# Mutating an antibody Fv against a sulfur carrier protein

The target is the molybdopterin synthase sulfur carrier subunit from Neoptera.

Target sequence: MSCGDTEKKKINIRILFFAKSRELAGLDEASFGLESSSITSLDLLGKISAAYNLEAIKTTIILAINQSYCNISEEEQLHLKEGDEIAIIPPLSGG

Starting Fv, with VH and VL each numbered sequentially: VH: QVQLVQSGAEVKKPGSSVKVSCKASGYTFTYSYTSWVRQAPGQGLEYLGYINPKINLPNYNDKFKGRVTITADKSTSTAYMELSSLRSEDTAVYYCARSEVDSYDYALNVWGQGTMVTVSS VL: DVVMTQSPLSLPVTLGQPASISCRSSQSLVDSDGDTYLYWFQQRPGQSPRRLIYKASNRDSGVPDRFSGSGSGTDFTLKISRVEAEDVGVYYCMQSMELPFTFGQGTKLEIK

Co-folded model of the target and the binder:
Amino acid sequence: MSCGDTEKKKINIRILFFAKSRELAGLDEASFGLESSSITSLDLLGKISAAYNLEAIKTTIILAINQSYCNISEEEQLHLKEGDEIAIIPPLSGG
Amino acid sequence: QVQLVQSGAEVKKPGSSVKVSCKASGYTFTYSYTSWVRQAPGQGLEYLGYINPKINLPNYNDKFKGRVTITADKSTSTAYMELSSLRSEDTAVYYCARSEVDSYDYALNVWGQGTMVTVSS
Amino acid sequence: DVVMTQSPLSLPVTLGQPASISCRSSQSLVDSDGDTYLYWFQQRPGQSPRRLIYKASNRDSGVPDRFSGSGSGTDFTLKISRVEAEDVGVYYCMQSMELPFTFGQGTKLEIK
């Protein structure tokens, strides 16, 4: 494999907490570092949930990226950039 | 102290649009969802949708998708509901209500006073 | 959509007597964590709805203890142990298990 493939591209994203996620995280927002700009939405949700005490509601969270709803996927890669806005939205409904 | 104050009654012609406002006070507007519900005269309650005012991101009842637009203005702590292509069956009182999903479940726990919208030719 | 069915639709009650209102949902309102997403509202004549009961059995602050909610799954009941004059109005059940939230048809409570 080429040595060029080992170059890291770290980014900082902006996480916004809302309602129950704000209560559990204890924050309105945070800067969050990623080692790579490419990540699945499922992995992103997992990292954020672990970092901000959201495990209890993780399976119910709705993600929005830059004010657009994001489907949770374990396959499709997100291509994030510095300063991207990730909202952690507990659903209004049960279930 | 928590309060939702809505704009005044409106009389509209078929085919026009109406925009109802809902000003919140006594709580941090961006910490809760704001929902919209309507009630036709002598009838029950019907859910229209909600908005996440922190990021101005709405969700609509599919029955009204395409005719309803819900927005929020964080700087004035005000939510808006606009209904287009009005018909006589849209005659109703329109309510906003505070909705929050946290430890105590605040689904529709505070309601505005209602705004009568009358659609007549 | 989840269908909510109330009975009775009209409920005349003698002052001081108990009242009971039934609500049935077309599907279970209990999630995997055991929470029940059933709510009761009171609408007095000419007023906005007021929430009385959240998550099937919990009274909101300021709601008199003569009001109680019970039930699980698909069958729910609102009870008023001793009806007072101020209890006149229409009572609605609502589910928040799924969007859109849906309401029962309403039960009009009157003093006879």
């Amino acid at each position: 494999m080429s040595c060029g493939d080992t170059e890291k591209k770290k980014i900082n994203i902006r996480i916004l907490f809302f309602a129950k996620s704000r209560e559990l995280a204890g924050l309105d927002e945070a800067s969050f570092g990623l080692e790579s700009s490419s990540i699945t939405s499922l992995d992103l949700l997992g990292k954020i949930s672990a970092a901000y005490n959201l495990e209890a509601i993780k399976t119910t969270i709705i993600l929005a990226i830059n004010q657009s709803y994001c489907n949770i996927s374990e396959e499709e890669q997100l291509h994030l950039k510095e300063g991207d806005e990730i909202a952690i939205i507990p659903p209004l409904s049960g279930g | 102290q928590v309060q939702l104050v809505q704009s005044g009654a409106e009389v509209k012609k078929p085919g026009s649009s109406v925009k109802v406002s809902c000003k919140a006070s006594g709580y941090t507007f961006t910490y809760s969802y704001t929902s919209w519900v309507r009630q036709a005269p002598g009838q029950g309650l019907e859910y229209l949708g909600y908005i996440n005012p922190k990021i101005n991101l709405p969700n609509y009842n599919d029955k009204f998708k395409g005719r309803v637009t819900i927005t929020a203005d964080k700087s004035t702590s005000t939510a808006y509901m606009e209904l287009s292509s009005l018909r006589s069956e849209d005659t109703a009182v329109y309510y906003c209500a505070r909705s929050e999903v946290d430890s105590y479940d605040y689904a529709l726990n505070v309601w505005g006073q209602g705004t009568m919208v009358t659609v007549s030719s | 959509d989840v269908v909510m069915t109330q009975s009775p639709l009209s409920l005349p009650v003698t002052l001081g007597q108990p009242a009971s209102i039934s609500c049935r949902s077309s599907q279970s309102l209990v999630d995997s964590d055991g929470d029940t997403y059933l709510y009761w509202f009171q609408q007095r004549p000419g007023q906005s709805p007021r929430r009385l009961i959240y998550k099937a059995s919990n009274r909101d602050s300021g709601v008199p203890d003569r009001f109680s909610g019970s039930g699980s799954g698909t069958d729910f009941t609102l009870k008023i142990s001793r009806v007072e004059a101020e209890d006149v109005g229409v009572y609605y059940c609502m589910q928040s298990m799924e969007l859109p939230f849906t309401f029962g048809q309403g039960t009009k409570l009157e003093i006879k």

All structures and effects on binding described here are computed predictions, not laboratory measurements.

## Round 1

Is VH S35→L/S103→R with VL M97→L/L99→H any cause for concern?

Result: Yes, binding is predicted to worsen greatly. Originally, VH S103 hydrogen-bonds to target E23 and VL M97 rests on target G95, while VH S35 and VL L99 graze target L92 and S93, respectively. The variant cannot be placed reliably, so the cause is unclear. The starting design remains the baseline.

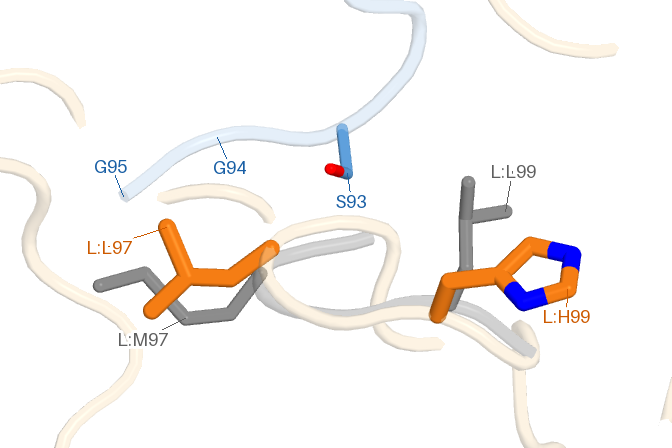
VL M97→L/L99→H overlaid on the earlier pose, with old side chains gray, new ones orange and target S93, G94 and G95 blue. Each close-up shows one of several predicted models, with close polar atoms joined by dashes; the text follows the consensus of the predictions, so the two can differ.

## Round 2

What happens to binding with VH S103→A and VL S96→H?

Result: Predicted binding gets much weaker, and the baseline stays. Alanine cannot keep the VH S103 hydrogen bond to target E23. VL S96 bonds backbone to backbone with target G94, a close approach that histidine might obstruct, but no dependable pose emerges to show this.

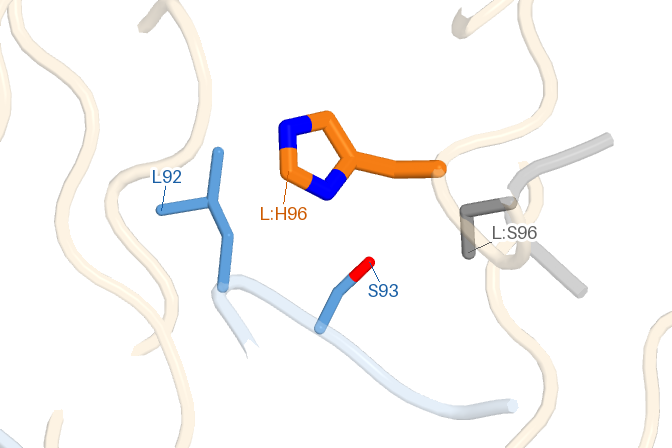
VL S96→H beside target L92 and S93.

## Round 3

Would VH N52→I/Y104→S make a stronger or weaker binder?

Result: Stronger, by prediction, and this becomes the baseline. In CDR-H2, I52 keeps asparagine's contact with target F18 and also reaches target I89. VH Y31 and K54 gain contacts with target F18 and L16, respectively. Neither residue at VH 104 touches the target steadily. A better match between isoleucine and the hydrophobic strand residues is a plausible explanation, though the mutations are not tested separately.

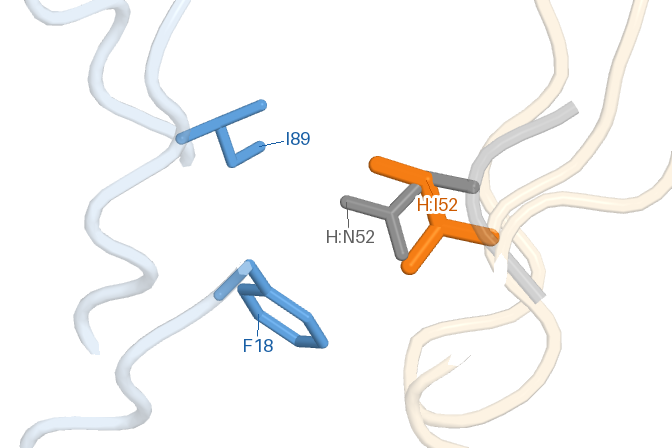
VH N52→I beside target F18 and I89.

## Round 4

If the baseline acquires VH Y50→H/I55→L, which way does binding move?

Result: Downward, the model predicts, so neither is kept. VH H50 still meets target L92, and VH L55 adds target A87 and I89 to its position's F18 contact. These contacts do not explain the decline, although the smaller, more polar histidine may cover L92 less well.

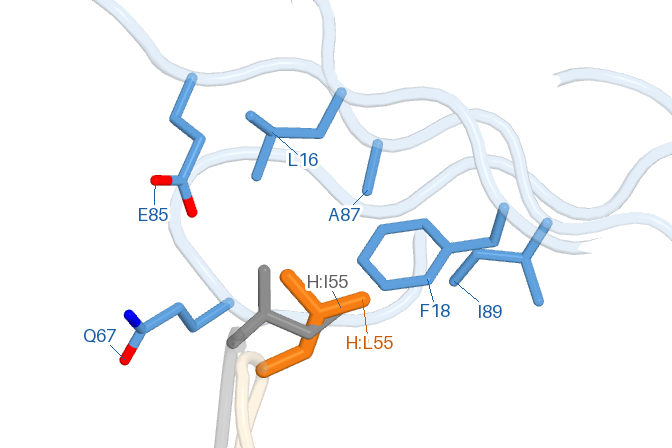
VH I55→L near target F18, A87 and I89.

## Round 5

What impact does VH Y33→D/I55→N have on binding strength?

Result: Predicted strength decreases sharply, and the baseline holds. VH Y33 lies against target L92 and VH I55 against target F18. The variant has no trustworthy pose, but charged or polar replacements probably suit these hydrophobic partners poorly.

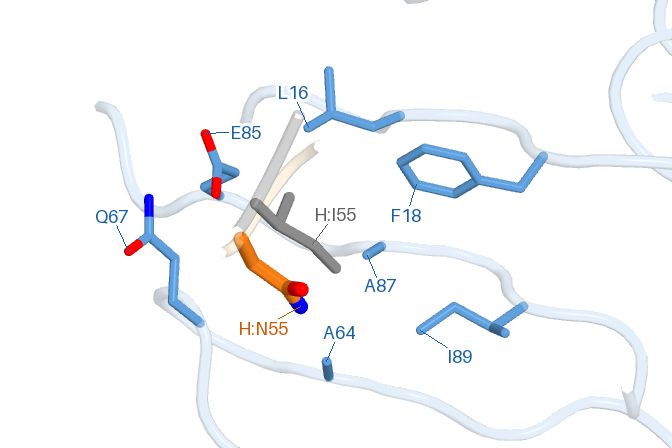
VH I55→N overlaid on the earlier pose, near target F18, A87 and I89.

## Round 6

Is VH Y33→M with VL M97→N any cause for concern?

Result: Yes, binding is predicted to worsen greatly, and both are dropped. VH M33 loses target L92, while VL N97 gives up packing against target G94 and G95 and a backbone hydrogen bond to G94. The binder shifts, and VL Y37, S96 and F101 also lose contacts with this C-terminal tail. Either mutation could have loosened the tail's seating.

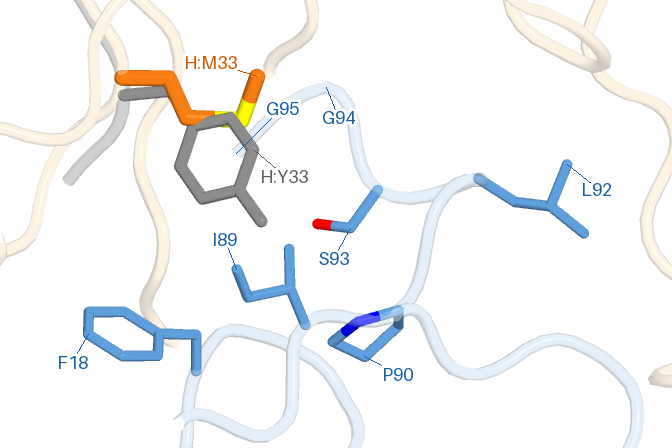
VH Y33→M near target F18, P90 and L92.

## Round 7

What happens to binding with VH S103→N/Y106→S?

Result: Very little; predicted binding is roughly unchanged, and the baseline stays. In CDR-H3, N103 loses contact with target K20, while S106 still touches target L92 and adds a hydrogen bond to its backbone. VH I55 also gains target Q67, so gains and losses may cancel.

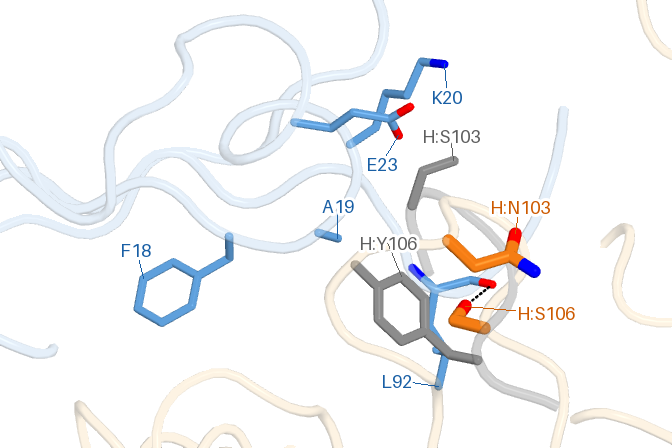
VH S103→N/Y106→S near target K20, E23 and L92.

## Round 8

Would VH Y33→V/Y50→A/S104→Y with VL Y37→F make a stronger or weaker binder?

Result: Weaker, by prediction, so none is kept. Both VH tyrosines press against target L92, whereas V33 only brushes it and A50 has no lasting contact. VL F37 preserves packing against target G94, and VH 104 stays uninvolved. Removing the aromatic walls around L92 seems the likeliest cost.

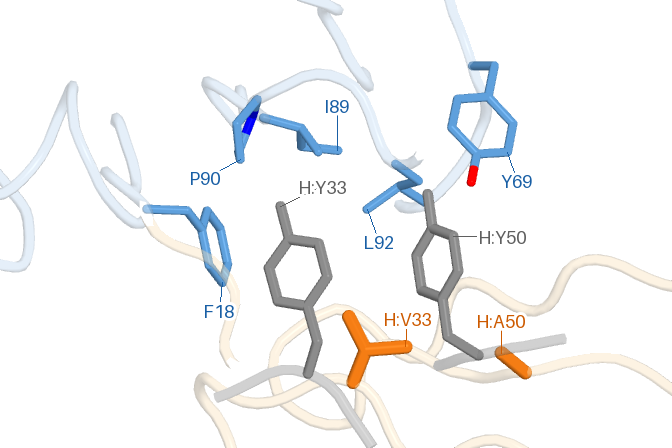
VH Y33→V/Y50→A near target F18, P90 and L92.

## Round 9

If the baseline acquires VH I52→F/S103→D/Y106→E and VL M97→E, which way does binding move?

Result: Downward in the model, leaving the baseline unchanged. VH F52 retains target F18 and I89, but VH D103 and E106 lose target K20 and L92, respectively. VL E97 stops packing against the tail, and its backbone bond moves from target G94 to G95. Trading packing side chains for carboxylates may be responsible.

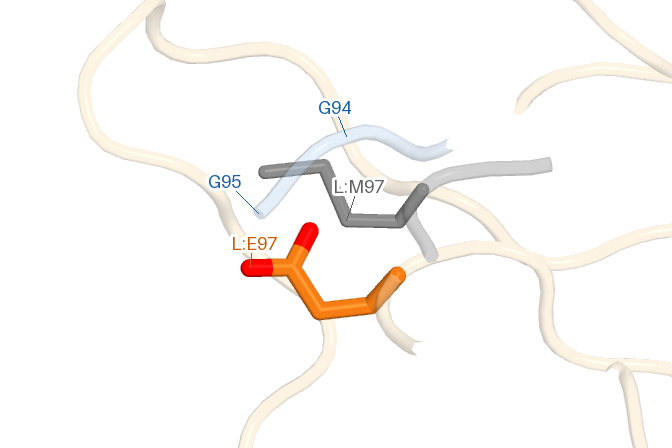
VL M97→E beside target G94 and G95.

## Round 10

What impact does VH S99→T/V101→Y/S103→D with VL Y37→R have on binding strength?

Result: Predicted strength increases, and all four enter the baseline. VH T99 sits more firmly against target L92, and VH Y101 covers target A19 where valine merely grazed R22. VL R37 keeps target G94 and hydrogen-bonds to the L92 backbone. VH D103 moves from target K20 to the like-charged E23, a possible penalty that the added packing and hydrogen bonding may outweigh.

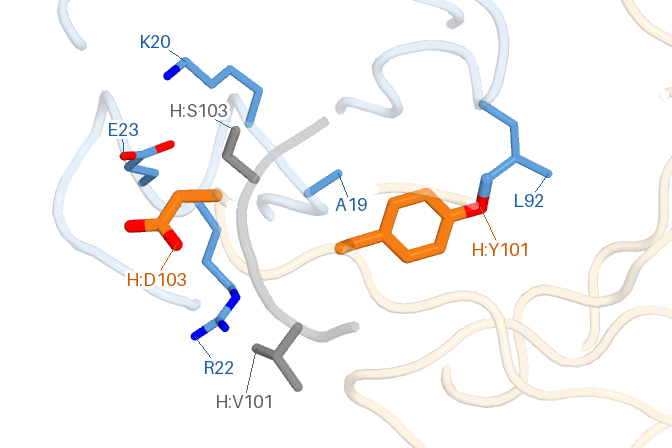
VH V101→Y/S103→D near target A19, K20, R22 and E23.

## Round 11

Is VH K54→L with VL D31→N any cause for concern?

Result: No, the pair is predicted to enhance binding and joins the baseline. VH L54 touches target L16 as well as F18, plausibly suiting this nonpolar patch better than lysine. VL N31 exchanges packing against target G94 for a hydrogen bond to the G95 backbone. Removing a negative charge near the target's C-terminus may also help.

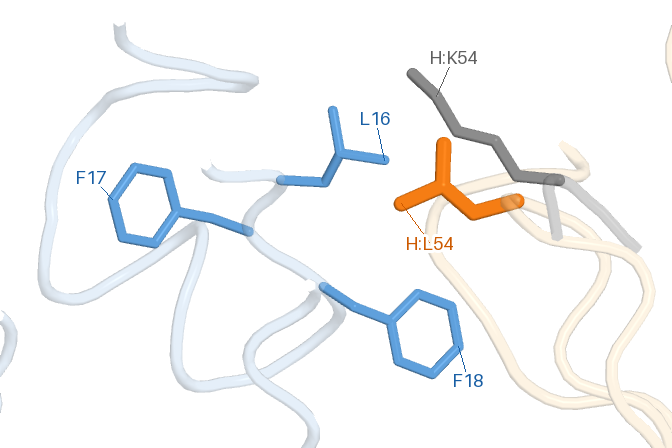
VH K54→L beside target L16, F17 and F18.

## Round 12

What happens to binding with VH I55→Y/Y101→N/Y106→E and VL R37→Q?

Result: Predicted binding gets far weaker, so the baseline stands. Beforehand, VH I55 contacts target A87, VH Y101 contacts target A19 and E23, and both VH Y106 and VL R37 engage target L92. Losing two aromatic rings may hurt, but the variant's placement is too uncertain to tell.

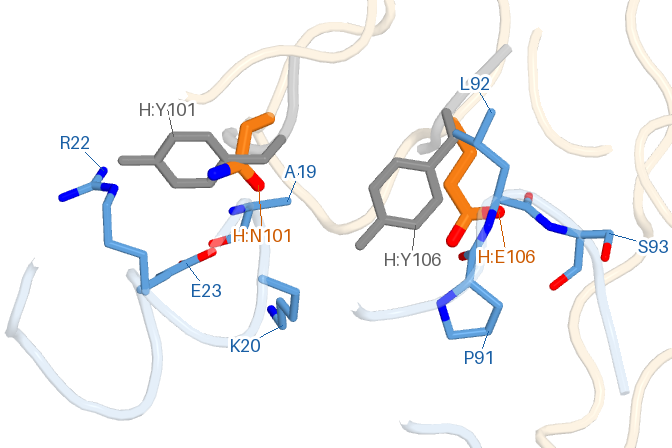
VH Y101→N/Y106→E overlaid on the earlier pose, near target A19, E23 and L92.

## Round 13

Would VH N59→I with VL L99→Y make a stronger or weaker binder?

Result: Weaker, the model suggests, and neither is kept. VH I59 loses a faint contact with target Y69, and VL Y99 only skims target S93, perhaps fitting less snugly than leucine. Elsewhere, VH Y31 leaves target R22 and D28 for F18, so part of the cost may be indirect.

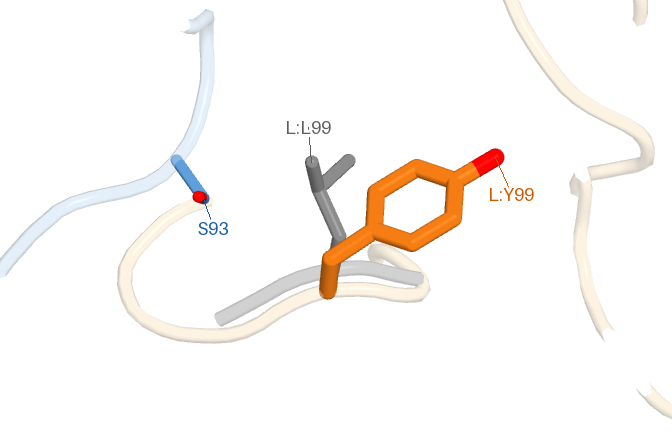
VL L99→Y beside target S93, with the old binder overlaid on the new pose.

## Round 14

If the baseline acquires VL R37→Y/E98→D, which way does binding move?

Result: Upward, by prediction, and both carry forward. The restored VL Y37 lies against target G94, giving up arginine's bond to the L92 backbone, while VL D98 touches the tail only lightly. New backbone bonds join VH Y31 to target A19 and VL M97 to target G95, and VL N31 switches its bond to target G94. The gain may come from better overall seating.

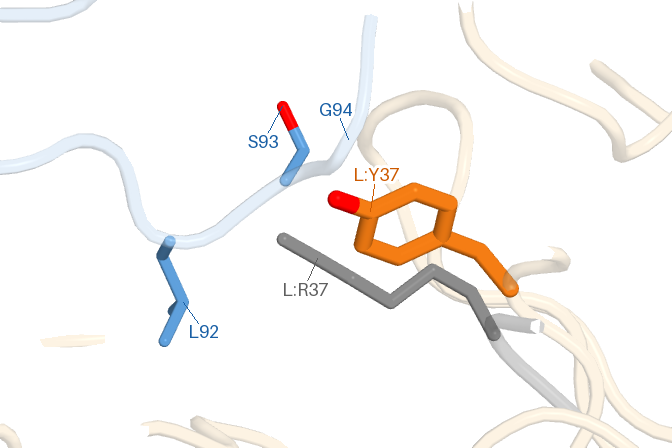
VL R37→Y beside target L92, S93 and G94.

## Round 15

What impact does VH Y31→L/T99→V have on binding strength?

Result: Predicted strength decreases, and the baseline is retained. VH L31 touches target F18 but loses tyrosine's packing against target R22 and D28, along with the backbone bond to A19. VH V99 loses a light contact with target L92. The pose changes and VH I52 and P53 leave target F18, suggesting that Y31 may help orient the binder.

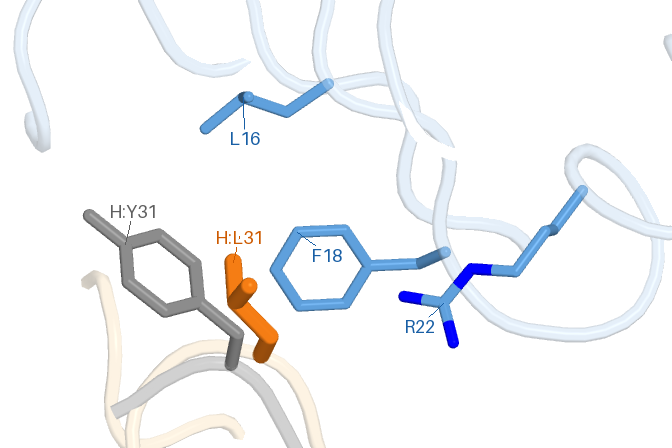
VH Y31→L near target L16, F18 and R22, with the old binder overlaid on the new pose.

## What the predictions favor

The best design comes from round 14 and is predicted to bind far better than the start. It carries VH N52→I/K54→L/S99→T/V101→Y/S103→D/Y104→S and VL D31→N/E98→D.

Final sequence: VH: QVQLVQSGAEVKKPGSSVKVSCKASGYTFTYSYTSWVRQAPGQGLEYLGYIIPLINLPNYNDKFKGRVTITADKSTSTAYMELSSLRSEDTAVYYCARTEYDDSDYALNVWGQGTMVTVSS VL: DVVMTQSPLSLPVTLGQPASISCRSSQSLVNSDGDTYLYWFQQRPGQSPRRLIYKASNRDSGVPDRFSGSGSGTDFTLKISRVEAEDVGVYYCMQSMDLPFTFGQGTKLEIK

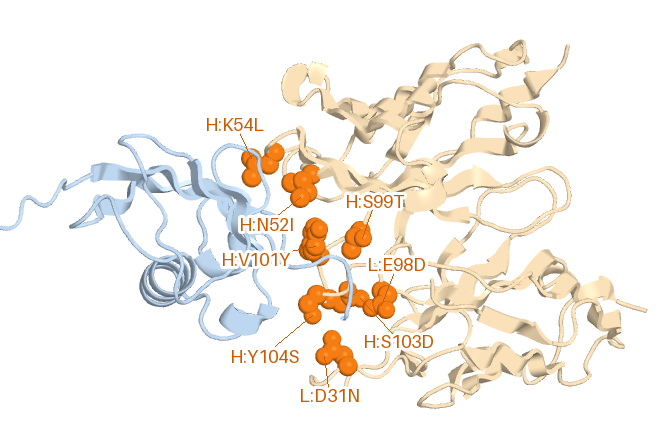
The final complex, with the target pale blue, the binder pale orange and side chains that differ from the start as orange spheres.

Mutations always came in groups, so preferences at single positions are inferences. Against target L16, F18, A87 and I89, the predictions favor an aliphatic CDR-H2 with VH I52, L54 and I55. They favor tyrosines at VH 33 and 50 around target L92, at VH 101 over target A19, and at VH 31 against target R22 and D28.

The target's S93–G95 tail appears to want close packing from aromatic VL Y37 and F101 and nonpolar VL M97 and L99. Its backbone takes hydrogen bonds from neutral VL N31 and the main chain of VL S96 and M97.

The predictions argue against shrinking or charging the aromatic walls around target L92, adding bulk at VL 96 or 99, and putting polar side chains at VL 97 or glutamate at VH 106.